# Shaping a helical minibinder against a fly MD-2-related protein

A tyrosine projected from one strand of the target, offering a ring for nonpolar contact and a hydroxyl for hydrogen bonding. The site around it included a loop with adjacent asparagines, a short helix and a proline-rich loop. The target was an MD-2-related lipid-recognition domain-containing protein from the melanogaster group of fruit flies.

Target sequence: MKRLLIIWMLAHPLQHYQCSAVIFKMTNAVCESYNKTWVEFGLCRLRAVSRNKVCLNVDANLLYPVHDVIVKARLLKRANGYKPWLYSVSFDGCQFIRRRNNALIRIVWELFKEYSTINHTCPYVGLQQVKNFYLRSEKLPTPIPTGEYLLMIDWVFNKKPQAATNVYFTFVEDLKDS

Starting binder sequence: SKLIKKNIKIIKKKIKATKSLIRETRRELREARREARRVRGGSRRERRRSRRNIRQNIINIKLLKFTLPHHYKQLIRLIKREIRFEIFEKLFQ

Modelled complex:
Amino acid sequence: MKRLLIIWMLAHPLQHYQCSAVIFKMTNAVCESYNKTWVEFGLCRLRAVSRNKVCLNVDANLLYPVHDVIVKARLLKRANGYKPWLYSVSFDGCQFIRRRNNALIRIVWELFKEYSTINHTCPYVGLQQVKNFYLRSEKLPTPIPTGEYLLMIDWVFNKKPQAATNVYFTFVEDLKDS
Amino acid sequence: SKLIKKNIKIIKKKIKATKSLIRETRRELREARREARRVRGGSRRERRRSRRNIRQNIINIKLLKFTLPHHYKQLIRLIKREIRFEIFEKLFQ
Repeated sequence: MKRLLIIWMLAHPLQHYQCSAVIFKMTNAVCESYNKTWVEFGLCRLRAVSRNKVCLNVDANLLYPVHDVIVKARLLKRANGYKPWLYSVSFDGCQFIRRRNNALIRIVWELFKEYSTINHTCPYVGLQQVKNFYLRSEKLPTPIPTGEYLLMIDWVFNKKPQAATNVYFTFVEDLKDS
Repeated sequence: SKLIKKNIKIIKKKIKATKSLIRETRRELREARREARRVRGGSRRERRRSRRNIRQNIINIKLLKFTLPHHYKQLIRLIKREIRFEIFEKLFQ
């Protein structure tokens, strides 16, 4: 009787516990306004909720309406420093929200859209938020190798870079060595 | 060899997902080229945006095609290990 209960209790957690071979979590976040008359950051913080879950909260106040934005993103992998560049993209953010016309950007946007106010067509004005956002590996086809990464994002509107949001993260592939 | 077979399945899934994403990005490139044709008579801003969109989809395809051989190399190494393990077991049985 007691041995059967112990086996049953151990089997129950294993049924719900995914043996994780993937670590996909943010390790730092840096938000910077280049023009405080247009953009103010009230919050830009990571909070570790558990060993493999780190949540990002960002409050960015847009003091004037933004009708057009160019998003410049660069993905770097840690080697000797965060060089060389792995991926660089520059795209029309308002067009993307309207037309979803880039498959890779769509994957990234699907990661965070439900945690953010970045979920409607332009313009954007007032308080923009990312709330309790955390990285979810099941949303990725996992094309990137195990490593430490930096995603640098420059927000370009009113003809120049106005703000940066830089996110550091760790990715560990779900492959196991024998 | 159970772990090796599990990893083979994982790599096959990544290859399939990457190929699917390449196909999707090729569709996006075709659409971007159609858009560029539609805006040839349009504003300078529209033409610049359409050219940027084309370049971006080409870069996406190049990145995805670059990562695919990495996954195939991983798969081949794992398959060779599984075959060697099976041969070793048969020789000792």

The 93-residue binder met this site with two helices. Helix 1 reached from the target's C-terminal tail to the short helix carrying A103, L104 and R106, while helix 2 crossed the strand bearing the tyrosine, Y87. All structures and effects described here were computed predictions, and no binding was measured. Each variant was built on the best design so far, called the reference, and compared with it.

## Helix 2 at the strand tyrosine

The binder mutation I59Q was predicted to be neutral and was not kept. Isoleucine had rested against target Y87, whereas glutamine formed a hydrogen bond to the backbone of neighbouring S88. Some contact with target K176 also disappeared. One way of holding the strand apparently substituted for another.

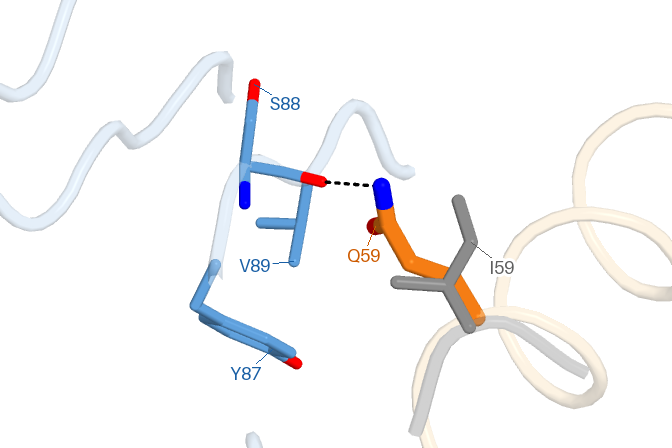
I59Q beside target Y87, S88 and V89, with the old side chain in gray, the new one in orange and target residues in blue. These views use one predicted model apiece and draw its polar contacts as dashes; some don't hold up in repeat predictions, and the text doesn't count them.

N60E had a strongly negative predicted effect. Binder N60 had hydrogen-bonded to target Y87 and N102 and touched L104, linking the strand to the region around the short helix. Glutamate is longer, is charged and has no side-chain hydrogen bond donor, so it may have suited that junction poorly. The variant could not be placed reliably on the target, which left its contacts unknown.

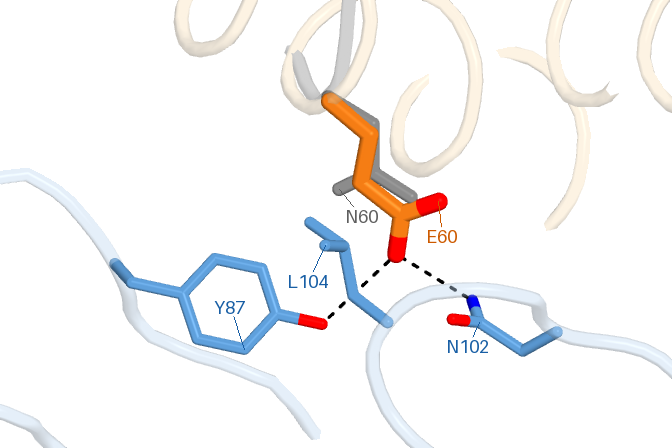
N60E with target Y87, N102 and L104, the old binder superimposed on the new pose.

## The proline-rich loop and the polar flank

With A17M, in helix 1, the modelled interaction got weaker. The alanine had only grazed target P141. Methionine may have needed more room than the loop allowed, but the variant's position was too uncertain to confirm any crowding.

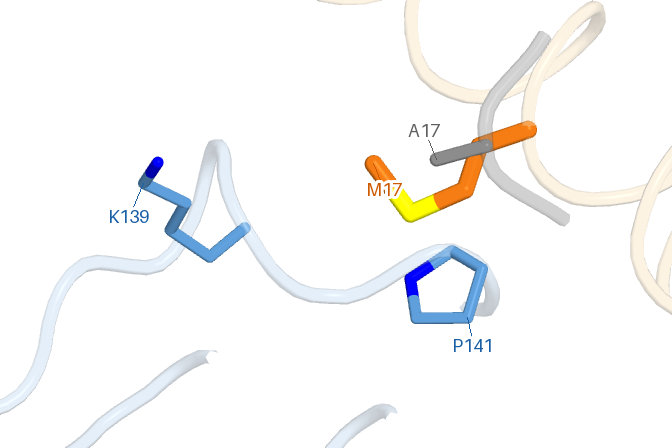
A17M near target K139 and P141, with the old binder overlaid on the new pose.

The paired mutations E28S and R45K produced a large predicted loss. In helix 1, E28 had lain against target A103 and formed a salt bridge with R106. In helix 2, R45 had paired with target D68. Serine removed both bulk and charge, while lysine kept a positive charge in a different shape. No dependable arrangement of the complex emerged, and the loss could not be assigned to either mutation alone.

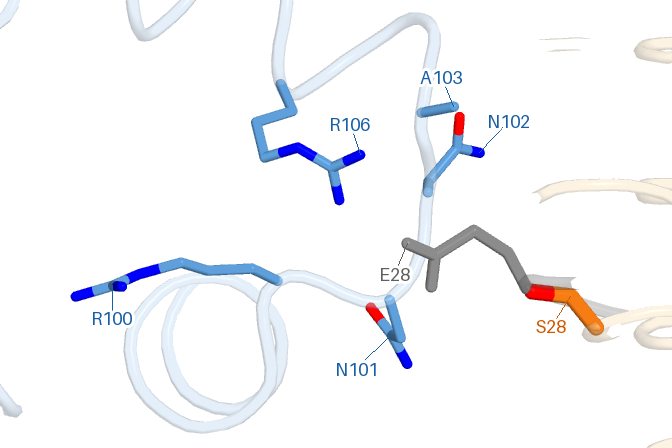
E28S with target R100, N101, N102, A103 and R106.

For N53K, in helix 2, predicted affinity fell sharply. The asparagine had made only glancing contact with target N101, and the variant gave no trustworthy geometry, so the contacts did not explain the result. One possibility was that added positive charge was unwelcome near the target's run of arginines, R98 to R100.

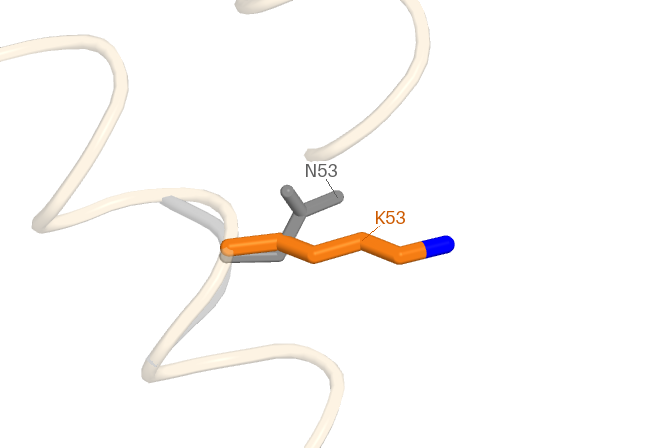
N53K with the old binder laid over the new pose and no target residue near enough to draw.

K14R, in helix 1, was predicted to be beneficial, and this variant replaced the starting design as the reference. Lysine had formed salt bridges with target E173 and D174. Arginine preserved them and also lay against target P143 and L175. Its broad, flat guanidinium group probably supplied extra contact surface while still matching the acidic patch. The gain came even though binder L3 and N7 lost contact with target K176, and binder L21 with target L104.

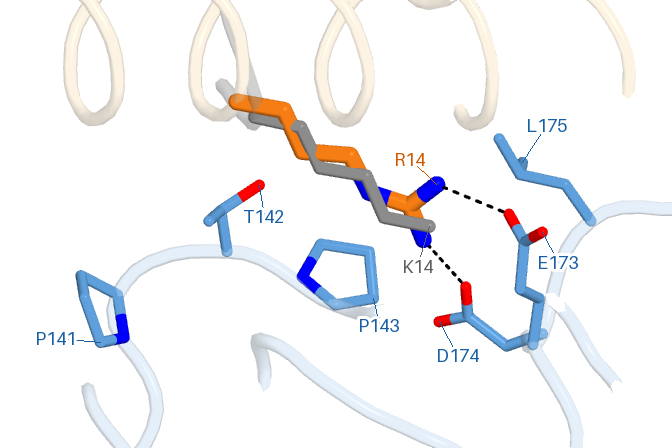
K14R among target P141, T142, P143, E173, D174 and L175.

## The nonpolar centre and its outskirts

L63F, in helix 2, made the modelled interaction stronger and was carried forward with K14R. Leucine had touched target Y87, and phenylalanine reached both Y87 and L104. The larger ring seemed better able to span the space between those side chains. Binder Q56 also changed partners, leaving target V89 to contact N102 and form a hydrogen bond to the N101 backbone.

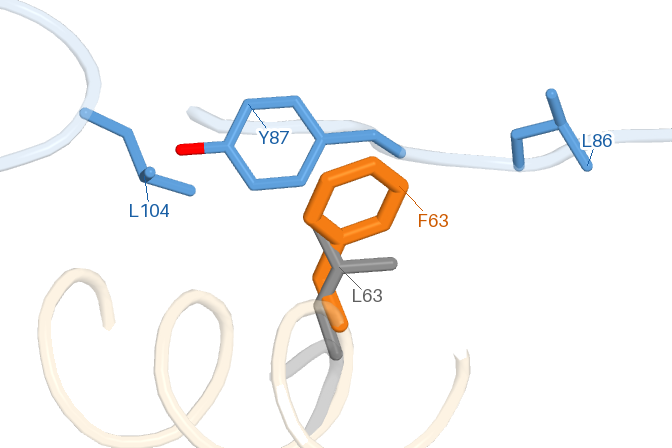
L63F with target L86, Y87 and L104.

The predicted effect of K13I, in helix 1, was negative. Neither side chain made persistent contact with the target, so there was no direct explanation. Farther away, binder Q56 moved from target N101 and N102 back to V89 and S90, although how position 13 might have caused this was unclear.

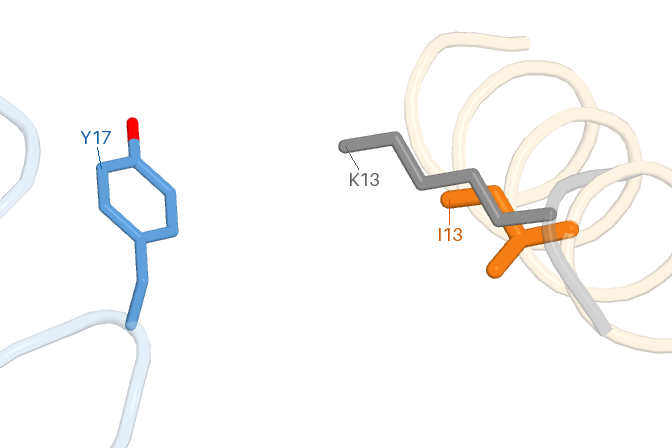
K13I shown with target Y17.

R77K, toward the end of helix 2, left predicted affinity about the same and was not retained. Arginine had just brushed target D177, while lysine settled against it and formed a salt bridge. An ion pair near a chain end can contribute little, because water competes for both charges and the chain may be mobile.

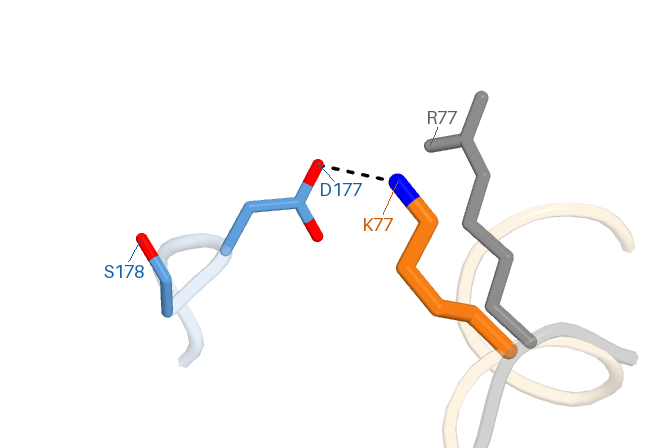
R77K beside target D177 and S178.

L64P was predicted to be severely deleterious. Binder L64 had leaned on target L104, but proline kept no lasting contact and the binder shifted on the target. Binder R49 lost its contact with target Q95, and binder R52 with target S90, while helix 1 picked up new contacts. Proline lacks the backbone amide hydrogen that a helix relies on, so distortion of helix 2 probably compounded the loss of the leucine.

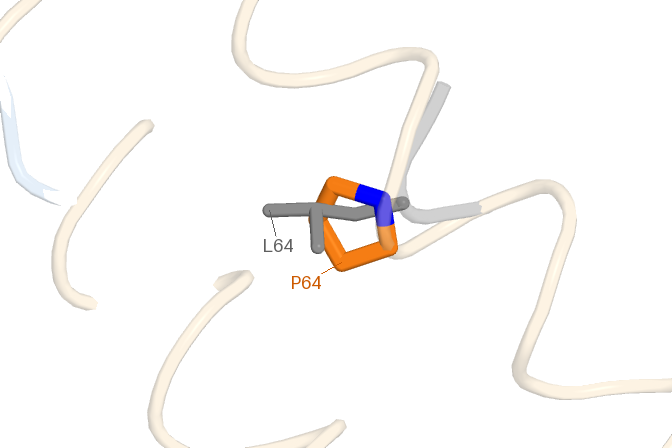
L64P with the old binder superimposed on the new pose and no target residue within drawing range.

I59L brought a predicted loss. Although leucine is an isomer of isoleucine, it failed to maintain the contact with target Y87. Binder Q56 again left the asparagine loop for the strand, and binder A17 parted from target P141. Taken with the neutral glutamine variant, this suggested that position 59 needed some hold on the strand, and that hydrophobicity alone was insufficient.

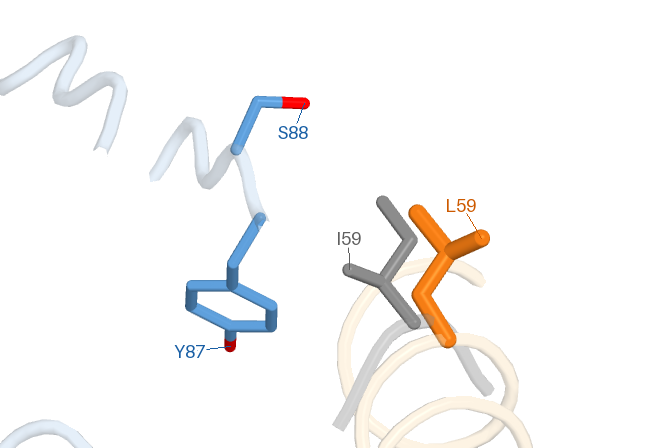
I59L next to target Y87 and S88.

## The asparagine loop and the nonpolar surfaces

Predicted affinity rose with E28L, which joined K14R and L63F in the reference. Glutamate had formed a hydrogen bond to the backbone of target A103 and a salt bridge with R106. Leucine gave these up and nestled against target N101 and N102, while binder N53 switched its hydrogen bond from target Q95 to N101. Even a polar loop offers surface for close packing, and leucine may have covered it without the cost of stripping water from a charge.

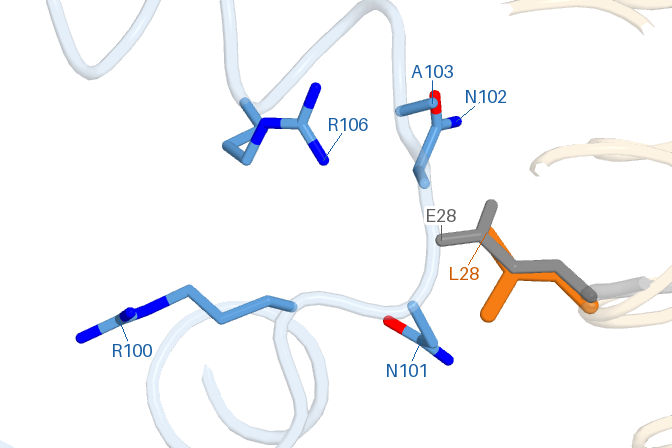
E28L alongside target R100, N101, N102, A103 and R106.

F63Y was neutral in the prediction, so phenylalanine stayed. Both rings contacted target L86, Y87 and L104. Several contacts changed elsewhere, but the added hydroxyl found no hydrogen bond partner on the target, suggesting that the ring itself was the useful feature.

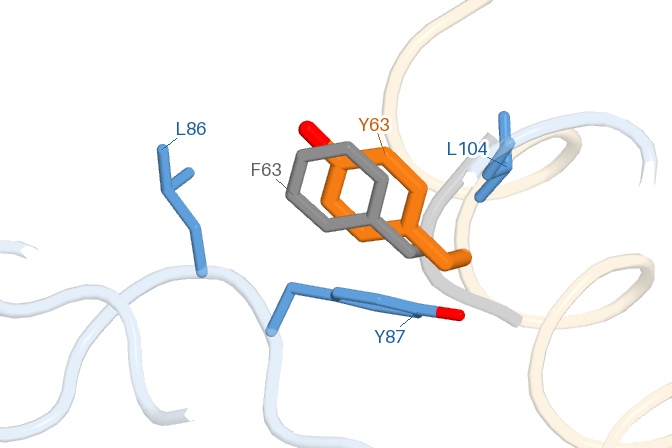
F63Y against target L86, Y87 and L104.

With I10V, in helix 1, the modelled interaction was essentially unchanged, and the reference stood. Isoleucine had touched target Y17 in the reference, whereas the shorter valine had no regular partner. A hydrogen bond between binder H70 and target E173 also vanished. Neither contact appeared to carry much weight.

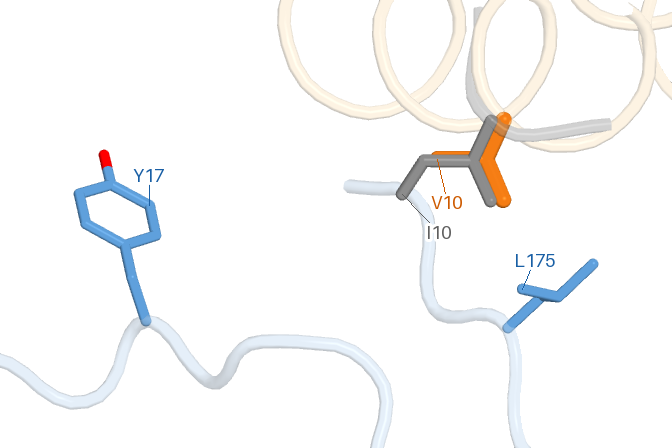
I10V with target Y17 and L175.

Together, L28M and T67L gave a predicted gain, and both entered the reference. Methionine kept the contacts with target N101 and N102 and extended to A103. In helix 2, threonine had not engaged the target consistently, while leucine reached target I144 in the proline-rich loop. Binder N7 and T18 gained hydrogen bonds to the target's L175 backbone and T142, respectively, though some other contacts were lost. Either mutation could have improved the fit, and neither was tested alone.

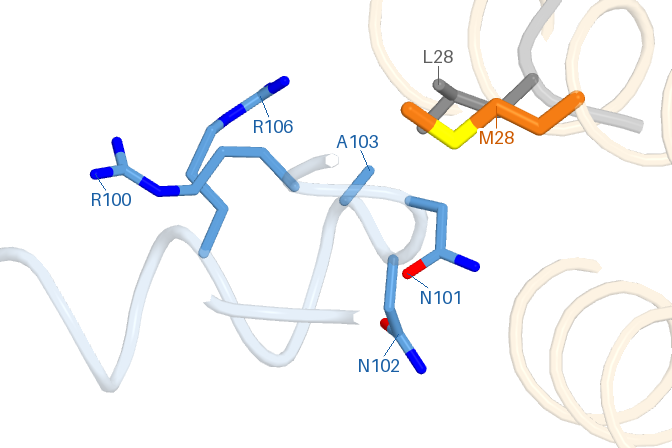
L28M near target R100, N101, N102, A103 and R106.

## The middle and end of helix 2

L64V weakened the modelled interaction. Valine still touched target L104, as leucine had, but binder A17 lost contact with target P141 and binder M28 with target N101, amid other rearrangements. Valine is shorter and less favourable in a helix. As with proline, poorer reach and poorer helix formation were both plausible causes.

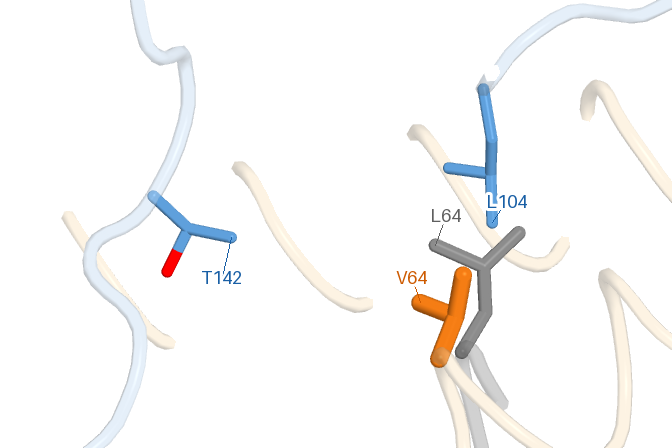
L64V with target L104 and T142.

N60E, tried again on the current reference, was predicted to be deleterious. This time its contacts could be examined. Glutamate kept the hydrogen bond to target Y87, lost the one to N102, and bonded to the backbone of A103 and L104. Binder Q56 also lost its hydrogen bonds to target N101 and N102. The losses in both backgrounds suggested that a neutral amide suited this junction better than a carboxylate, even one that found new partners.

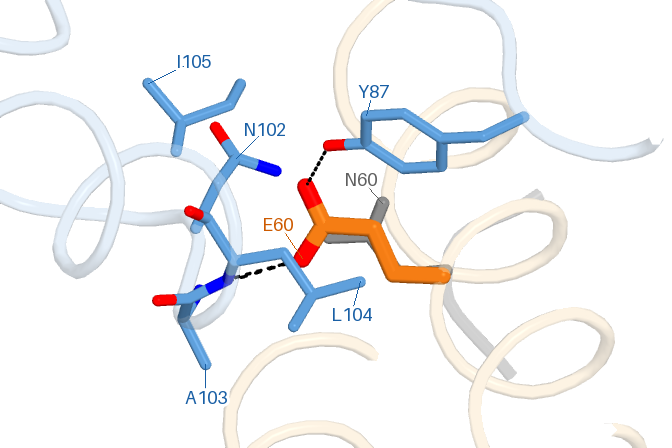
N60E among target Y87, N102, A103, L104 and I105.

E89I, near the binder's C terminus, had no appreciable predicted effect and was not adopted. Neither glutamate nor isoleucine held a stable contact with the target, consistent with a position outside the interface.

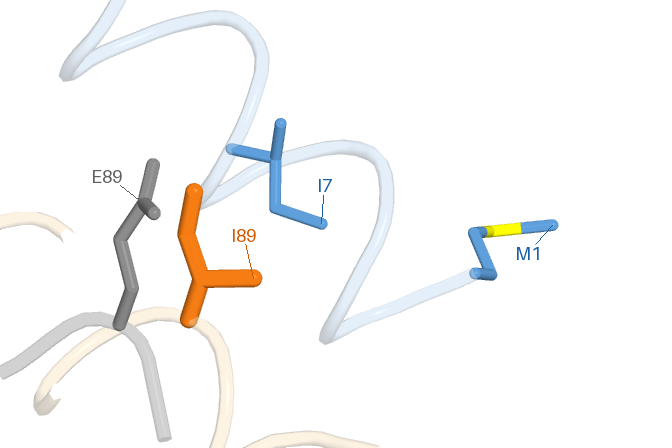
E89I shown with target M1 and I7.

## The whole interface

The best design of the series carried K14R, E28M, L63F and T67L relative to the start, with position 28 having passed through leucine. Its modelled interaction was far stronger than that of the starting design, and its interface was predicted with confidence.

Final binder sequence: SKLIKKNIKIIKKRIKATKSLIRETRRMLREARREARRVRGGSRRERRRSRRNIRQNIINIKFLKFLLPHHYKQLIRLIKREIRFEIFEKLFQ

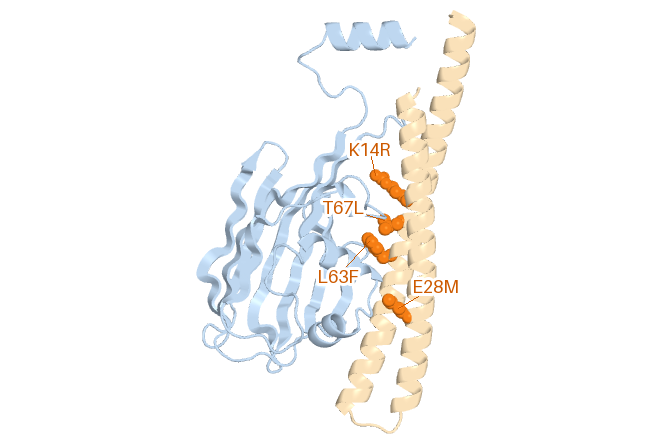
The whole final complex, with the target in pale blue, the binder in pale orange and side chains that differ from the start as orange spheres.

## What the target asked of a binder

The predictions favoured a nonpolar face on helix 2, centred on an aromatic ring at position 63. In the final model, F63 contacted target W85, L86, Y87, L104 and I144, and tyrosine had served about equally well when tried. Around the ring, binder I59 held the strand, L64 met target L104 and L67 met target I144. Within this face, asparagine was preferred at position 60, where it linked target Y87 and N102.

On helix 1, the predictions favoured arginine at position 14, combining a charge for target E173 with contact on P143. Position 28 did best with a sizeable nonpolar side chain against the asparagine loop, either leucine or, in combination with T67L, methionine. The substitutions tried at binder positions 10, 77 and 89 made little difference.

The predictions argued against proline or valine at binder position 64, glutamate at 60, leucine at 59, lysine at 53, methionine at 17, isoleucine at 13, and E28S paired with R45K. Overall, they favoured side chains that extended close packing while leaving the helices and the polar link beside target Y87 intact.